The target is a Roadblock/LAMTOR2 domain-containing protein.

Target sequence: MSSKTEMLNELLLDLSRASQGNVEASAVISKSQGLTICSHYPEGTDENLVPDEDVIAGRSTQIQEATRKVFKQLKRGPLVRMLIEGETGYVIICDAGADAILAVLTTKRANIGYMFFMMTRIAKRIEKVLS

Starting nanobody, numbered sequentially along its chain: EVQLVESGGRLVRTGGSLRLSCAASGRSVSTLNMGWFRQAPGKEREVVAAIMSKGGRTWHADFVKGRFTISRDNAKNTVYLQMNSLKPEDTAVYYCAAALGGAILKPLVDYWGQGTQVTVSS

A model of the two together, with the target as the first chain:
């Protein structure tokens, strides 16, 4: 793997460790291509309970693009992040610079405020790696 | 050490077709994320198409969608770019690119070919 891809993997690992076990999957995704740059599945992750990295990449890109268009019409300003609550967990999505998306799947027990804080910091670091 | 050698670039007329080849050595193309970039004079190198090692999934830039197709032949250790309905704005040096991991984005590319010139005349 390239040294930049290794740096991105370490950032996702850092995010997972900071979550106190509440990250189930995370990915850095090419915004333009809708393809996985890298992903992280914490140890002990049940493969039957989390989606494949390609599903995360394609669906995160799709929903972010659609939401950005809706936000223009709702006049709520630029899209900052998305928090999507499901029955068993959250999906949190934000930009990581012009070229990337950071997507995180969490349990329902995740501290959302802390996740927002950590993801903002990690996203800025991702942007720097890709610049 | 991976080495990439492009071939097939030449002068073609508007509306014509051309197939570029990228022969890889040192590693199987089945283990590489690969793609094509192009660079027109005075412009930055831009990604045209990508093919992922995992699953063979492909992506094409909007400006070439429907006209260009990336493909892979594992037996020949070669990646292709089929270019149809060529336009003068497709004139550029085309570069083969490979990454050991990640999507095909310029900062993530690990190996570059030396390029092959494609010129599309009116």
């Amino acid at each position: 793997m390239s040294s930049k891809t290794e740096m991105l993997n370490e950032l996702l690992l850092d995010l997972s460790r900071a979550s106190q076990g509440n990250v189930e999957a995370s990915a850095v995704i090419s915004k333009s291509q809708g393809l996985t740059i890298c992903s992280h599945y914490p140890e002990g992750t049940d493969e039957n309970l989390v989606p494949d990295e390609d599903v995360i990449a394609g669906r995160s890109t799709q929903i972010q693009e659609a939401t950005r268009k809706v936000f223009k019409q709702l006049k709520r300003g630029p899209l900052v992040r998305m928090l999507i609550e499901g029955e068993t967990g959250y999906v949190i999505i934000c930009d990581a610079g012009a070229d990337a998306i950071l997507a995180v799947l969490t349990t329902k027990r995740a501290n959302i405020g802390y996740m927002f804080f950590m993801m903002t910091r990690i996203a800025k670091r991702i942007e720097k790696v890709l610049s | 050490e991976v080495q990439l050698v492009e071939s097939g670039g030449r002068l073609v007329r508007t509306g014509g077709s051309l197939r570029l080849s990228c022969a890889a050595s040192g590693r199987s193309v089945s283990t590489l994320n690969m793609g094509w970039f192009r660079q027109a004079p005075g412009k930055e190198r831009e990604v045209v198409a990508a093919i992922m090692s995992k699953g063979g999934r492909t992506w094409h830039a909007d400006f070439v969608k429907g006209r260009f197709t990336i493909s892979r032949d594992n037996a020949k250790n070669t990646v292709y770019l089929q270019m149809n309905s060529l336009k003068p704005e497709d004139t550029a040096v085309y570069y083969c690119a490979a990454a050991l991991g990640g999507a095909i984005l310029k900062p993530l590319v690990d190996y570059w070919g030396q390029g092959t010139q494609v010129t599309v005349s009116s």

All structures and binding outcomes described here are computed predictions, not measurements.

The first trial puts lysine in place of Met52 and isoleucine in place of Thr58, both in the binder's CDR2. Per the model, the pair probably boosts affinity. Lys52 lies against target Leu35, as methionine does, and adds a hydrogen bond to the backbone of target Thr36. Binder Ala103 also gains contact with target Ile37. Position 58 makes no lasting contact, so lysine is the likelier contributor, although the trial does not separate them. Both mutations enter the working design.

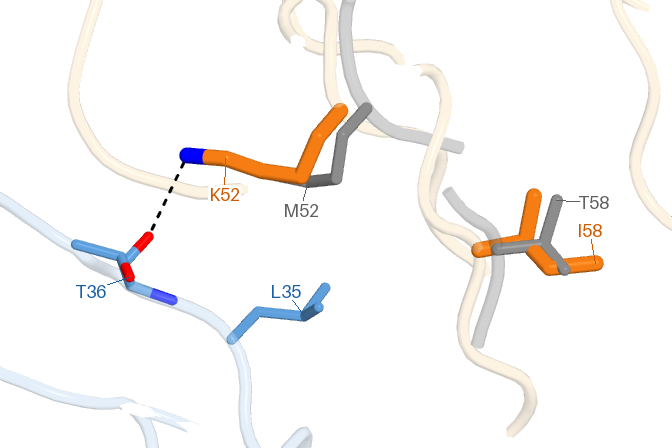
Lysine in place of Met52 and isoleucine in place of Thr58, with old side chains gray, new ones orange, and target Leu35 and Thr36 blue. The close-ups each come from a single predicted structure, whose polar contacts are dashed; the discussion ignores those that don't recur across predictions.

With glutamine in place of Arg57 in CDR2 and glycine in place of Leu108 in CDR3, the binder likely ranks far below the working design, and the model cannot place it reliably. Arg57 forms a salt bridge with target Asp54, while Leu108 rests against target Lys4, Ile37 and Leu130. Glutamine lacks the charge and glycine the hydrophobic bulk, so either loss could be responsible.

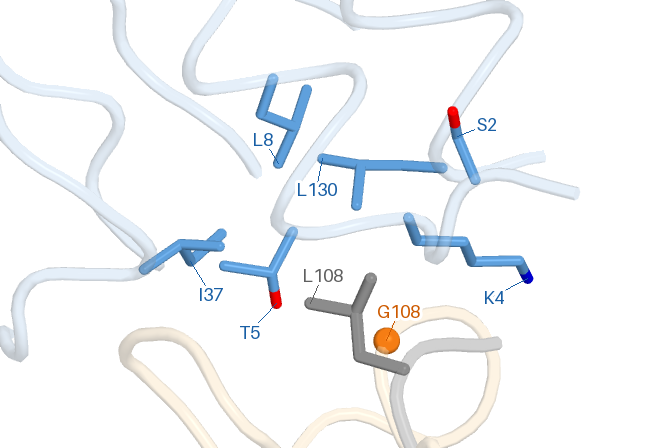
Glycine in place of Leu108, with target Lys4, Ile37 and Leu130.

Under valine in place of Lys52, glutamine in place of Trp59, and phenylalanine in place of both Leu100 and Ala103, predicted affinity moves sharply downward. No dependable complex emerges. Valine cannot supply lysine's hydrogen bond, and glutamine removes an indole that bonds to the backbone of target Ser32 and covers Gln33. Phenylalanine may also be too large where Ala103 meets target Ile37.

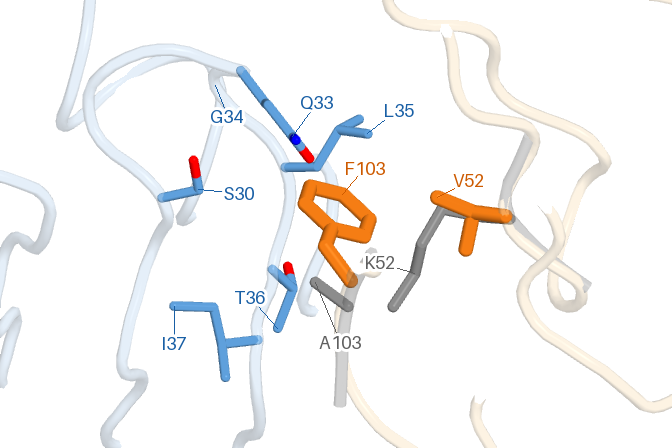
Phenylalanine in place of Ala103 and valine in place of Lys52, laid onto the earlier design's pose beside target Leu35, Thr36 and Ile37.

The next trial combines leucine in place of Lys52, lysine in place of Gly101, and valine in place of both Ile104 and Pro107. Per the model, the set probably lowers affinity greatly, and the bound arrangement is uncertain. Leucine gives up the side-chain hydrogen bond at position 52, and Pro107 is a contact for target Leu130. Replacing both a glycine and a proline may also reshape CDR3.

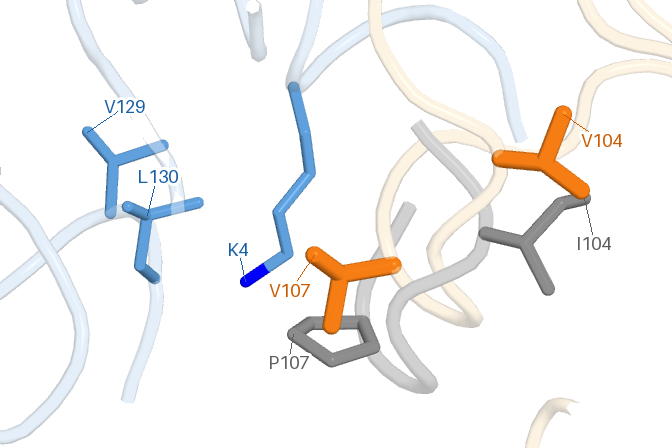
Valine in place of Pro107 and of Ile104, with target Lys4, Val129 and Leu130.

With serine in place of Lys52, threonine in place of Trp59, leucine in place of Gly102 and glutamine in place of Pro107, the binder is predicted to rank far below the working design. Its position on the target is unresolved. The shorter CDR2 side chains presumably cover target Leu35 and Gln33 less well, while leucine adds bulk where Gly102 skims target Thr5, Thr36 and Ile37.

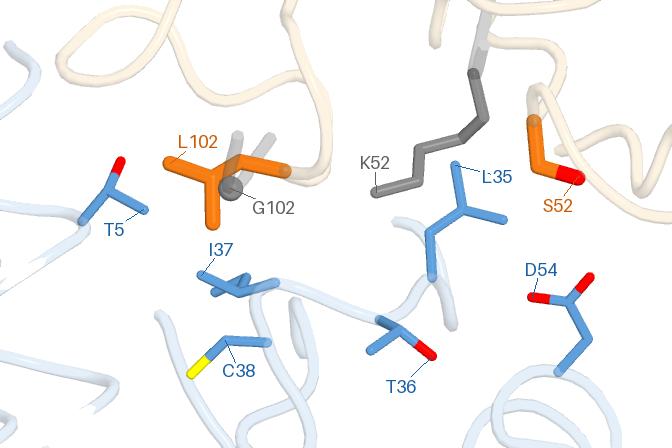
Leucine in place of Gly102 and serine in place of Lys52, with target Thr5, Leu35, Thr36 and Ile37.

Under valine in place of Ala50 in CDR2 and isoleucine in place of Leu108, modelled affinity moves downward. Val50 gains contact with target Leu35, and Lys52 finds a salt bridge with target Glu53. Ile108, however, keeps target Lys4 while losing Ile37 and Leu130. Isoleucine branches closer to the backbone than leucine, and its apparently poorer fit to this hydrophobic patch may outweigh the gains.

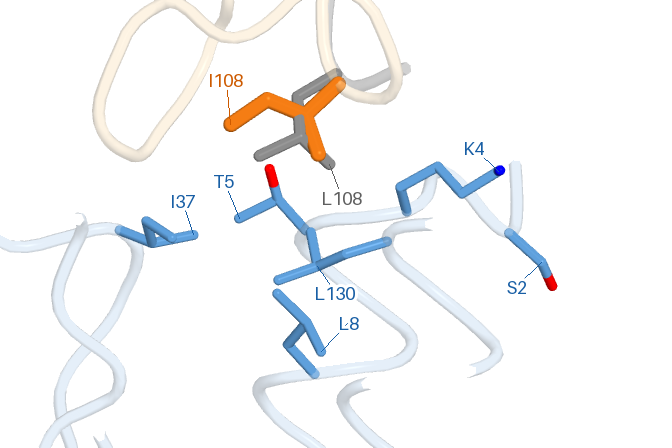
Isoleucine in place of Leu108, with target Lys4, Ile37 and Leu130.

Another trial puts isoleucine in place of Val29 and leucine in place of Met34 in CDR1, with serine in place of Gly101 and leucine in place of Asp110 in CDR3. Per the model, these probably raise affinity. Ser101 settles against target Ile37, whereas glycine only grazes Thr5. Lys52 trades its bond to the backbone of target Thr36 for salt bridges with Glu53 and Asp54, an acidic helical pair well suited to its charge.

These gains seem to outweigh the lost contacts of binder positions 100, 107 and 110 with target Met1, Leu130 and Ser2, respectively. The CDR1 residues stay off the interface. No single mutation can be credited, and all four pass into the working design.

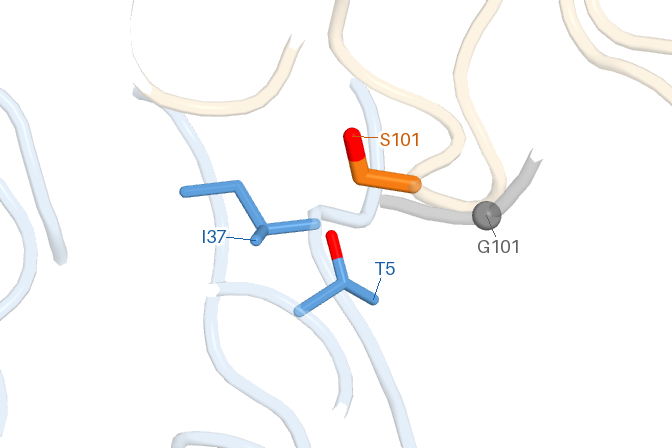
Serine in place of Gly101, with target Thr5 and Ile37.

With leucine in place of Lys52, lysine in place of both Leu100 and Ser101, and aspartate in place of Leu110, the modelled binder likely ranks far below the working design. Leu52 still meets target Leu35 but cannot pair with Glu53 or Asp54. Lys101 leans on target Thr5 instead of Ile37, and Gly102 loses backbone hydrogen bonds to target Thr36 and Ile37. Both loops appear to loosen their hold.

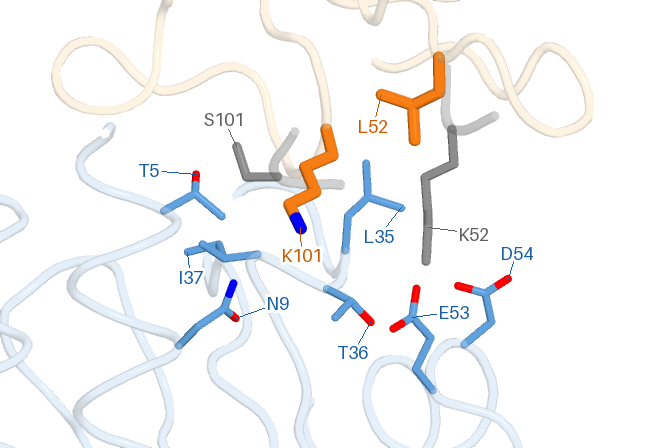
Leucine in place of Lys52 and lysine in place of Ser101, with target Thr5, Leu35, Ile37, Glu53 and Asp54.

Under arginine in place of Ser101 alone, expected affinity falls steeply, and no credible bound structure is found. Serine sits directly against target Ile37, where CDR3 runs beside a target strand. A long, charged side chain probably cannot be accommodated without displacing the loop, which would also fit the poor results of the variants carrying lysine here.

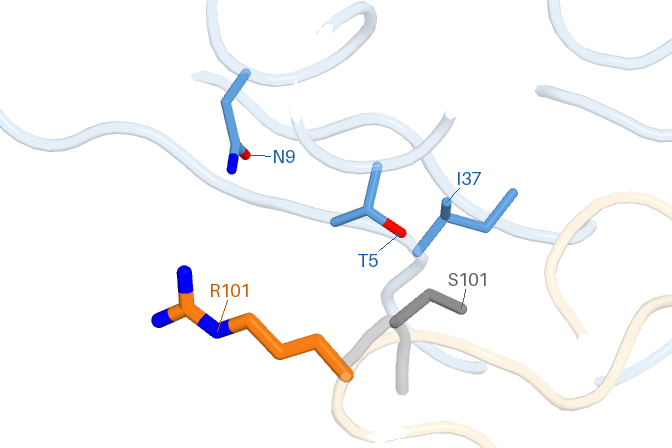
Arginine in place of Ser101, with target Thr5, Asn9 and Ile37.

Per the model, leucine in place of Lys106 in CDR3 probably boosts affinity. Neither side chain makes sustained contact with the target, so direct interactions do not explain the result. Elsewhere, Ser101 gains a hydrogen bond to the backbone of target Ile37, while Trp59 loses its packing against target Ser32. An indirect effect on loop shape is plausible. Leu106 joins the working design.

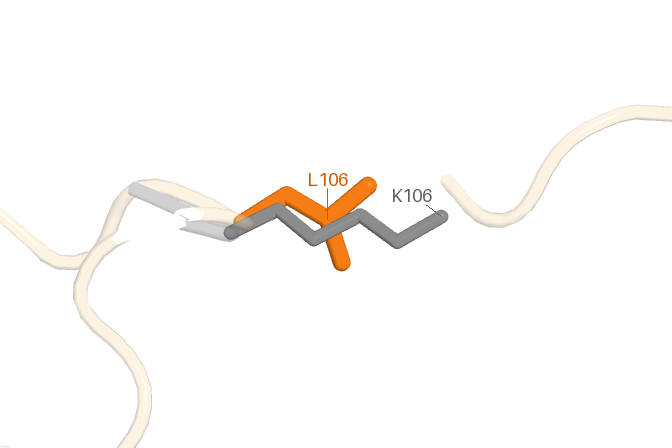
Leucine in place of Lys106, with no target residue near enough to be drawn.

With methionine in place of Leu34, glutamine in place of Lys52, glutamate in place of Leu100 and lysine in place of Leu105, the binder is expected to rank far below the working design. Gln52 retains target Leu35 but loses Thr36, Glu53 and Asp54. Positions 100 and 105 give up their packing against target Thr5 and Ile37, respectively. A new salt bridge from Lys105 to target Asp99 evidently does not compensate.

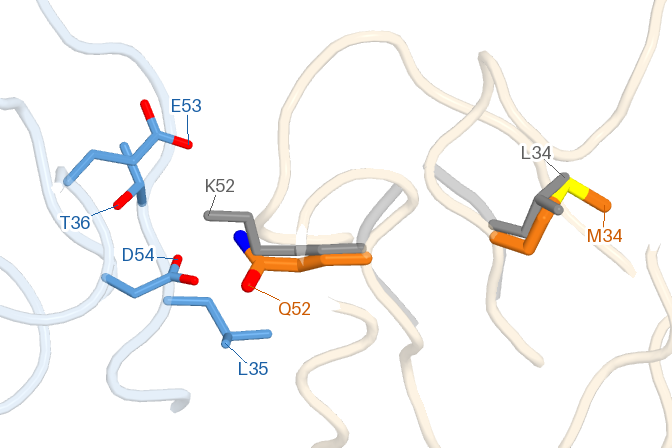
Glutamine in place of Lys52 and methionine in place of Leu34, with target Leu35, Thr36, Glu53 and Asp54.

Under methionine in place of both Leu34 and Lys52, lysine in place of Leu100 and isoleucine in place of Val109, computed affinity moves far downward. Met52 keeps only target Leu35, and Lys100 loses leucine's contact with target Thr5. Ser101 and Gly102 also shed hydrogen bonds to the target strand. Positions 34 and 109 lie off the interface, making the other mutations the likelier causes.

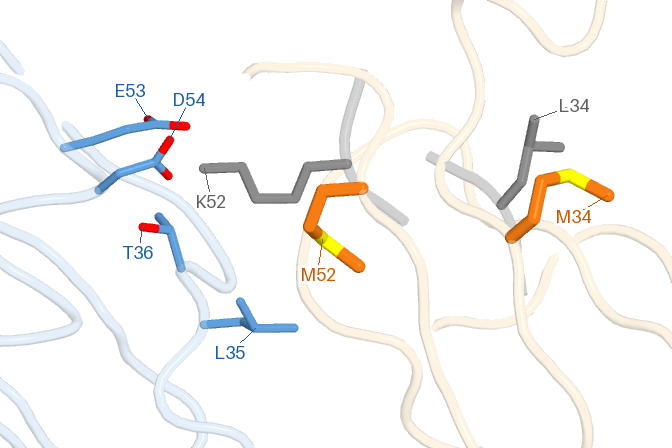
Methionine in place of Lys52 and of Leu34, with target Leu35, Thr36, Glu53 and Asp54.

Per the model, methionine in place of Lys52, by itself, probably lowers affinity greatly. Methionine resembles lysine's flexible stem and preserves the contact with target Leu35, but it has no ammonium group for Thr36, Glu53 and Asp54. The effect reaches CDR3, where Ser101 lets go of target Ile37 and Gly102 loses its backbone bond to target Thr36. This isolated mutation suggests that the charged tip both anchors CDR2 and helps seat the neighboring loop.

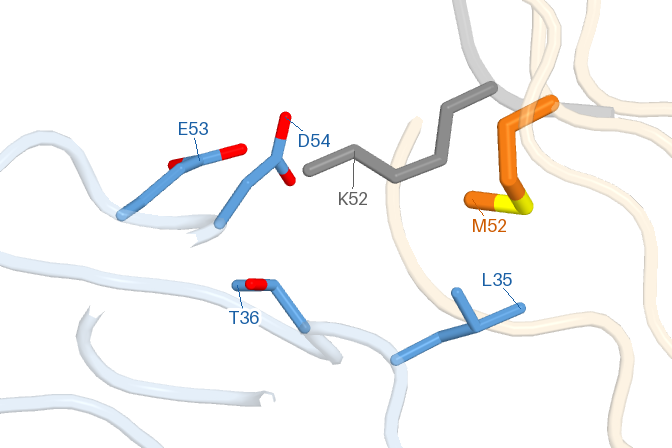
Methionine in place of Lys52, with target Leu35, Thr36, Glu53 and Asp54.

With glutamate in place of Lys52, arginine in place of Ser53, lysine in place of Ser101 and aspartate in place of Leu110, the binder likely ranks far below the working design, and the model settles on no reliable complex. Glutamate would face target Glu53 and Asp54 with a like charge, and position 101 again carries a long side chain. Ser53 and Leu110 have little contact to lose.

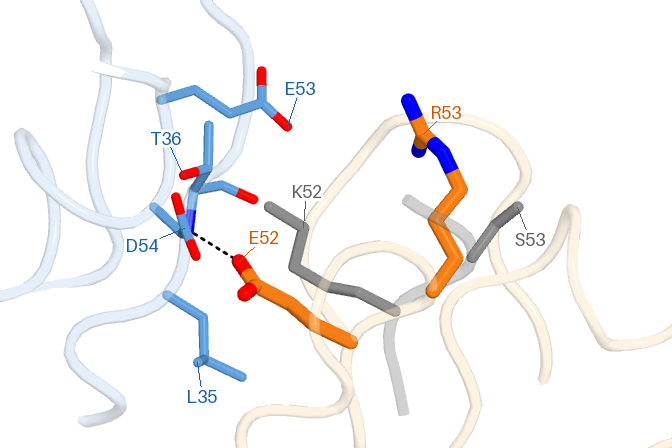
Glutamate in place of Lys52 and arginine in place of Ser53, with target Leu35, Thr36, Glu53 and Asp54.

Under leucine in place of Ile104 in CDR3, predicted affinity hardly moves. This position hydrogen-bonds to target Gln33 through its own backbone, and the bond persists. An interaction that does not use the side chain is presumably indifferent to an exchange between similar aliphatic residues. The working design keeps Ile104.

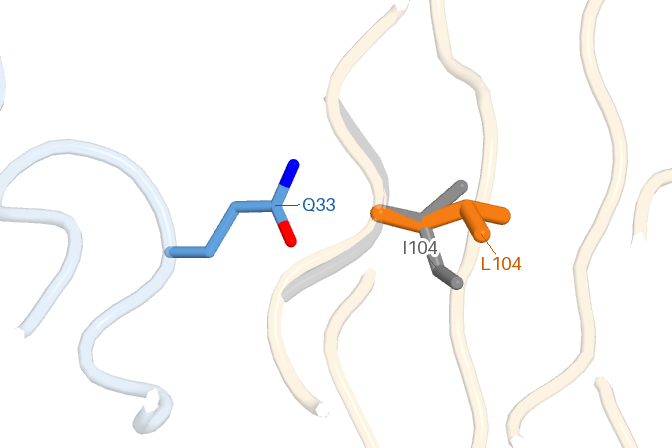
Leucine in place of Ile104, with target Gln33.

Per the model, tyrosine in place of Leu105 probably weakens binding by a wide margin. Leucine rests on target Ile37. Tyrosine keeps that contact, reaches target Leu130, and hydrogen-bonds to Ser30 and Asp99. Yet Leu108 loses its contact with target Ile37, and Ser101 its bond to that residue's backbone. The larger ring seems to win its own contacts at the expense of its neighbors' fit.

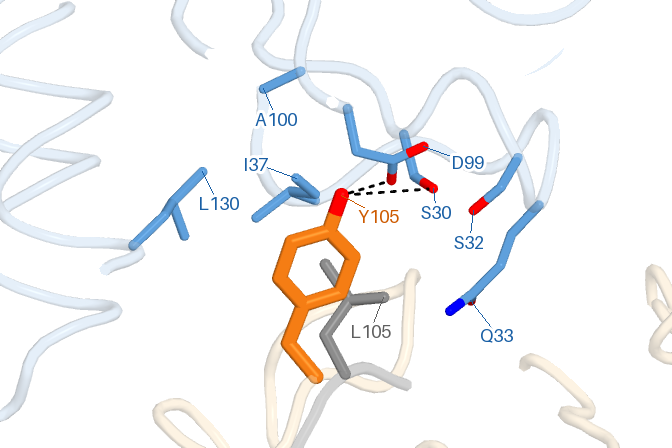
Tyrosine in place of Leu105, with target Ser30, Ile37, Asp99 and Leu130.

With threonine in place of Leu100 and valine in place of Leu105, the binder is predicted to rank far below the working design. Thr100 only brushes target Thr5, and Val105 no longer rests on target Ile37. Ser101's hydrogen bond and Leu108's packing at Ile37 also disappear, as does the bond from Lys52 to target Thr36. The shorter, beta-branched side chains probably underfill the interface, despite some new packing by binder Arg57, Trp59 and Pro107.

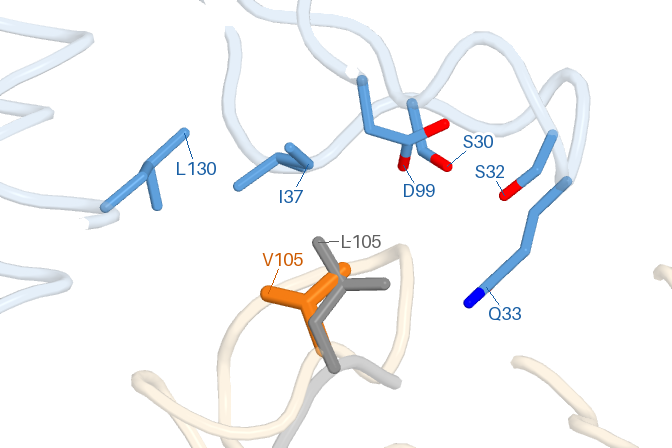
Valine in place of Leu105, with target Gln33, Ile37, Asp99 and Leu130.

Under asparagine in place of Ser101, valine in place of Gly102, leucine in place of Ile104 and aspartate in place of Pro107, modelled affinity drops sharply, leaving no trustworthy binding geometry. Leu104 is tolerated alone, which points toward the other mutations. Ser101 and Gly102 bond to the backbone of the target strand, and larger residues may obstruct that close approach. Aspartate would also bring a charge near target Leu130.

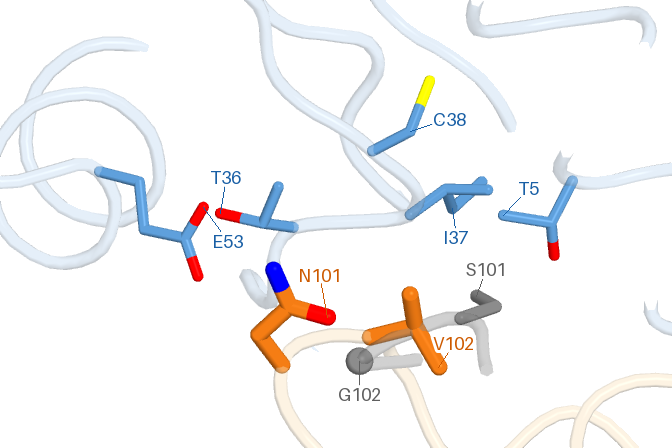
Valine in place of Gly102 and asparagine in place of Ser101, with target Thr5, Thr36 and Ile37.

The best design overall is the working design that includes Leu106. It differs from the start by Ile29, Leu34, Lys52, Ile58, Ser101, Leu106 and Leu110, is predicted to bind far better, and has a confidently modelled interface.

Final sequence: EVQLVESGGRLVRTGGSLRLSCAASGRSISTLNLGWFRQAPGKEREVVAAIKSKGGRIWHADFVKGRFTISRDNAKNTVYLQMNSLKPEDTAVYYCAAALSGAILLPLVLYWGQGTQVTVSS

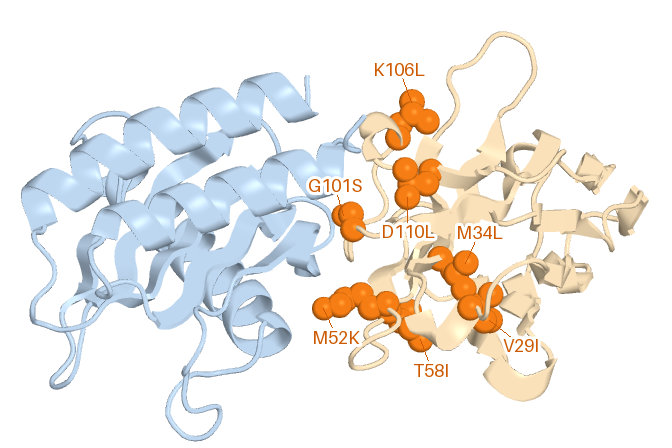
The whole final complex, with the target pale blue, the binder pale orange, and side chains that differ from the start as orange spheres.

The predictions favor a binder that grips the target strand from Leu35 to Ile37 while pairing with the target's acidic Glu53 and Asp54. In CDR2, the clearest preference is lysine at position 52, whose stem covers target Leu35 and whose tip reaches Thr36 and the acidic pair. Arg57 adds a positive charge at target Asp54, and Trp59 an aromatic hydrogen-bond donor beside target Ser32, Gln33 and Leu35, although neither is tested alone.

In CDR3, the predictions favor small residues at positions 101 to 103, where serine, glycine and alanine bond to the target backbone. Leucines suit the flanking sites: position 100 against target Thr5, 105 against Ile37, and 108 against Lys4, Ile37 and Leu130. Position 104 accepts isoleucine or leucine, and position 106 does better with leucine than lysine. They disfavor a neutral or acidic residue at 52, a long basic one at 101, and changes of size or shape at 105 and 108, even when these bring new contacts.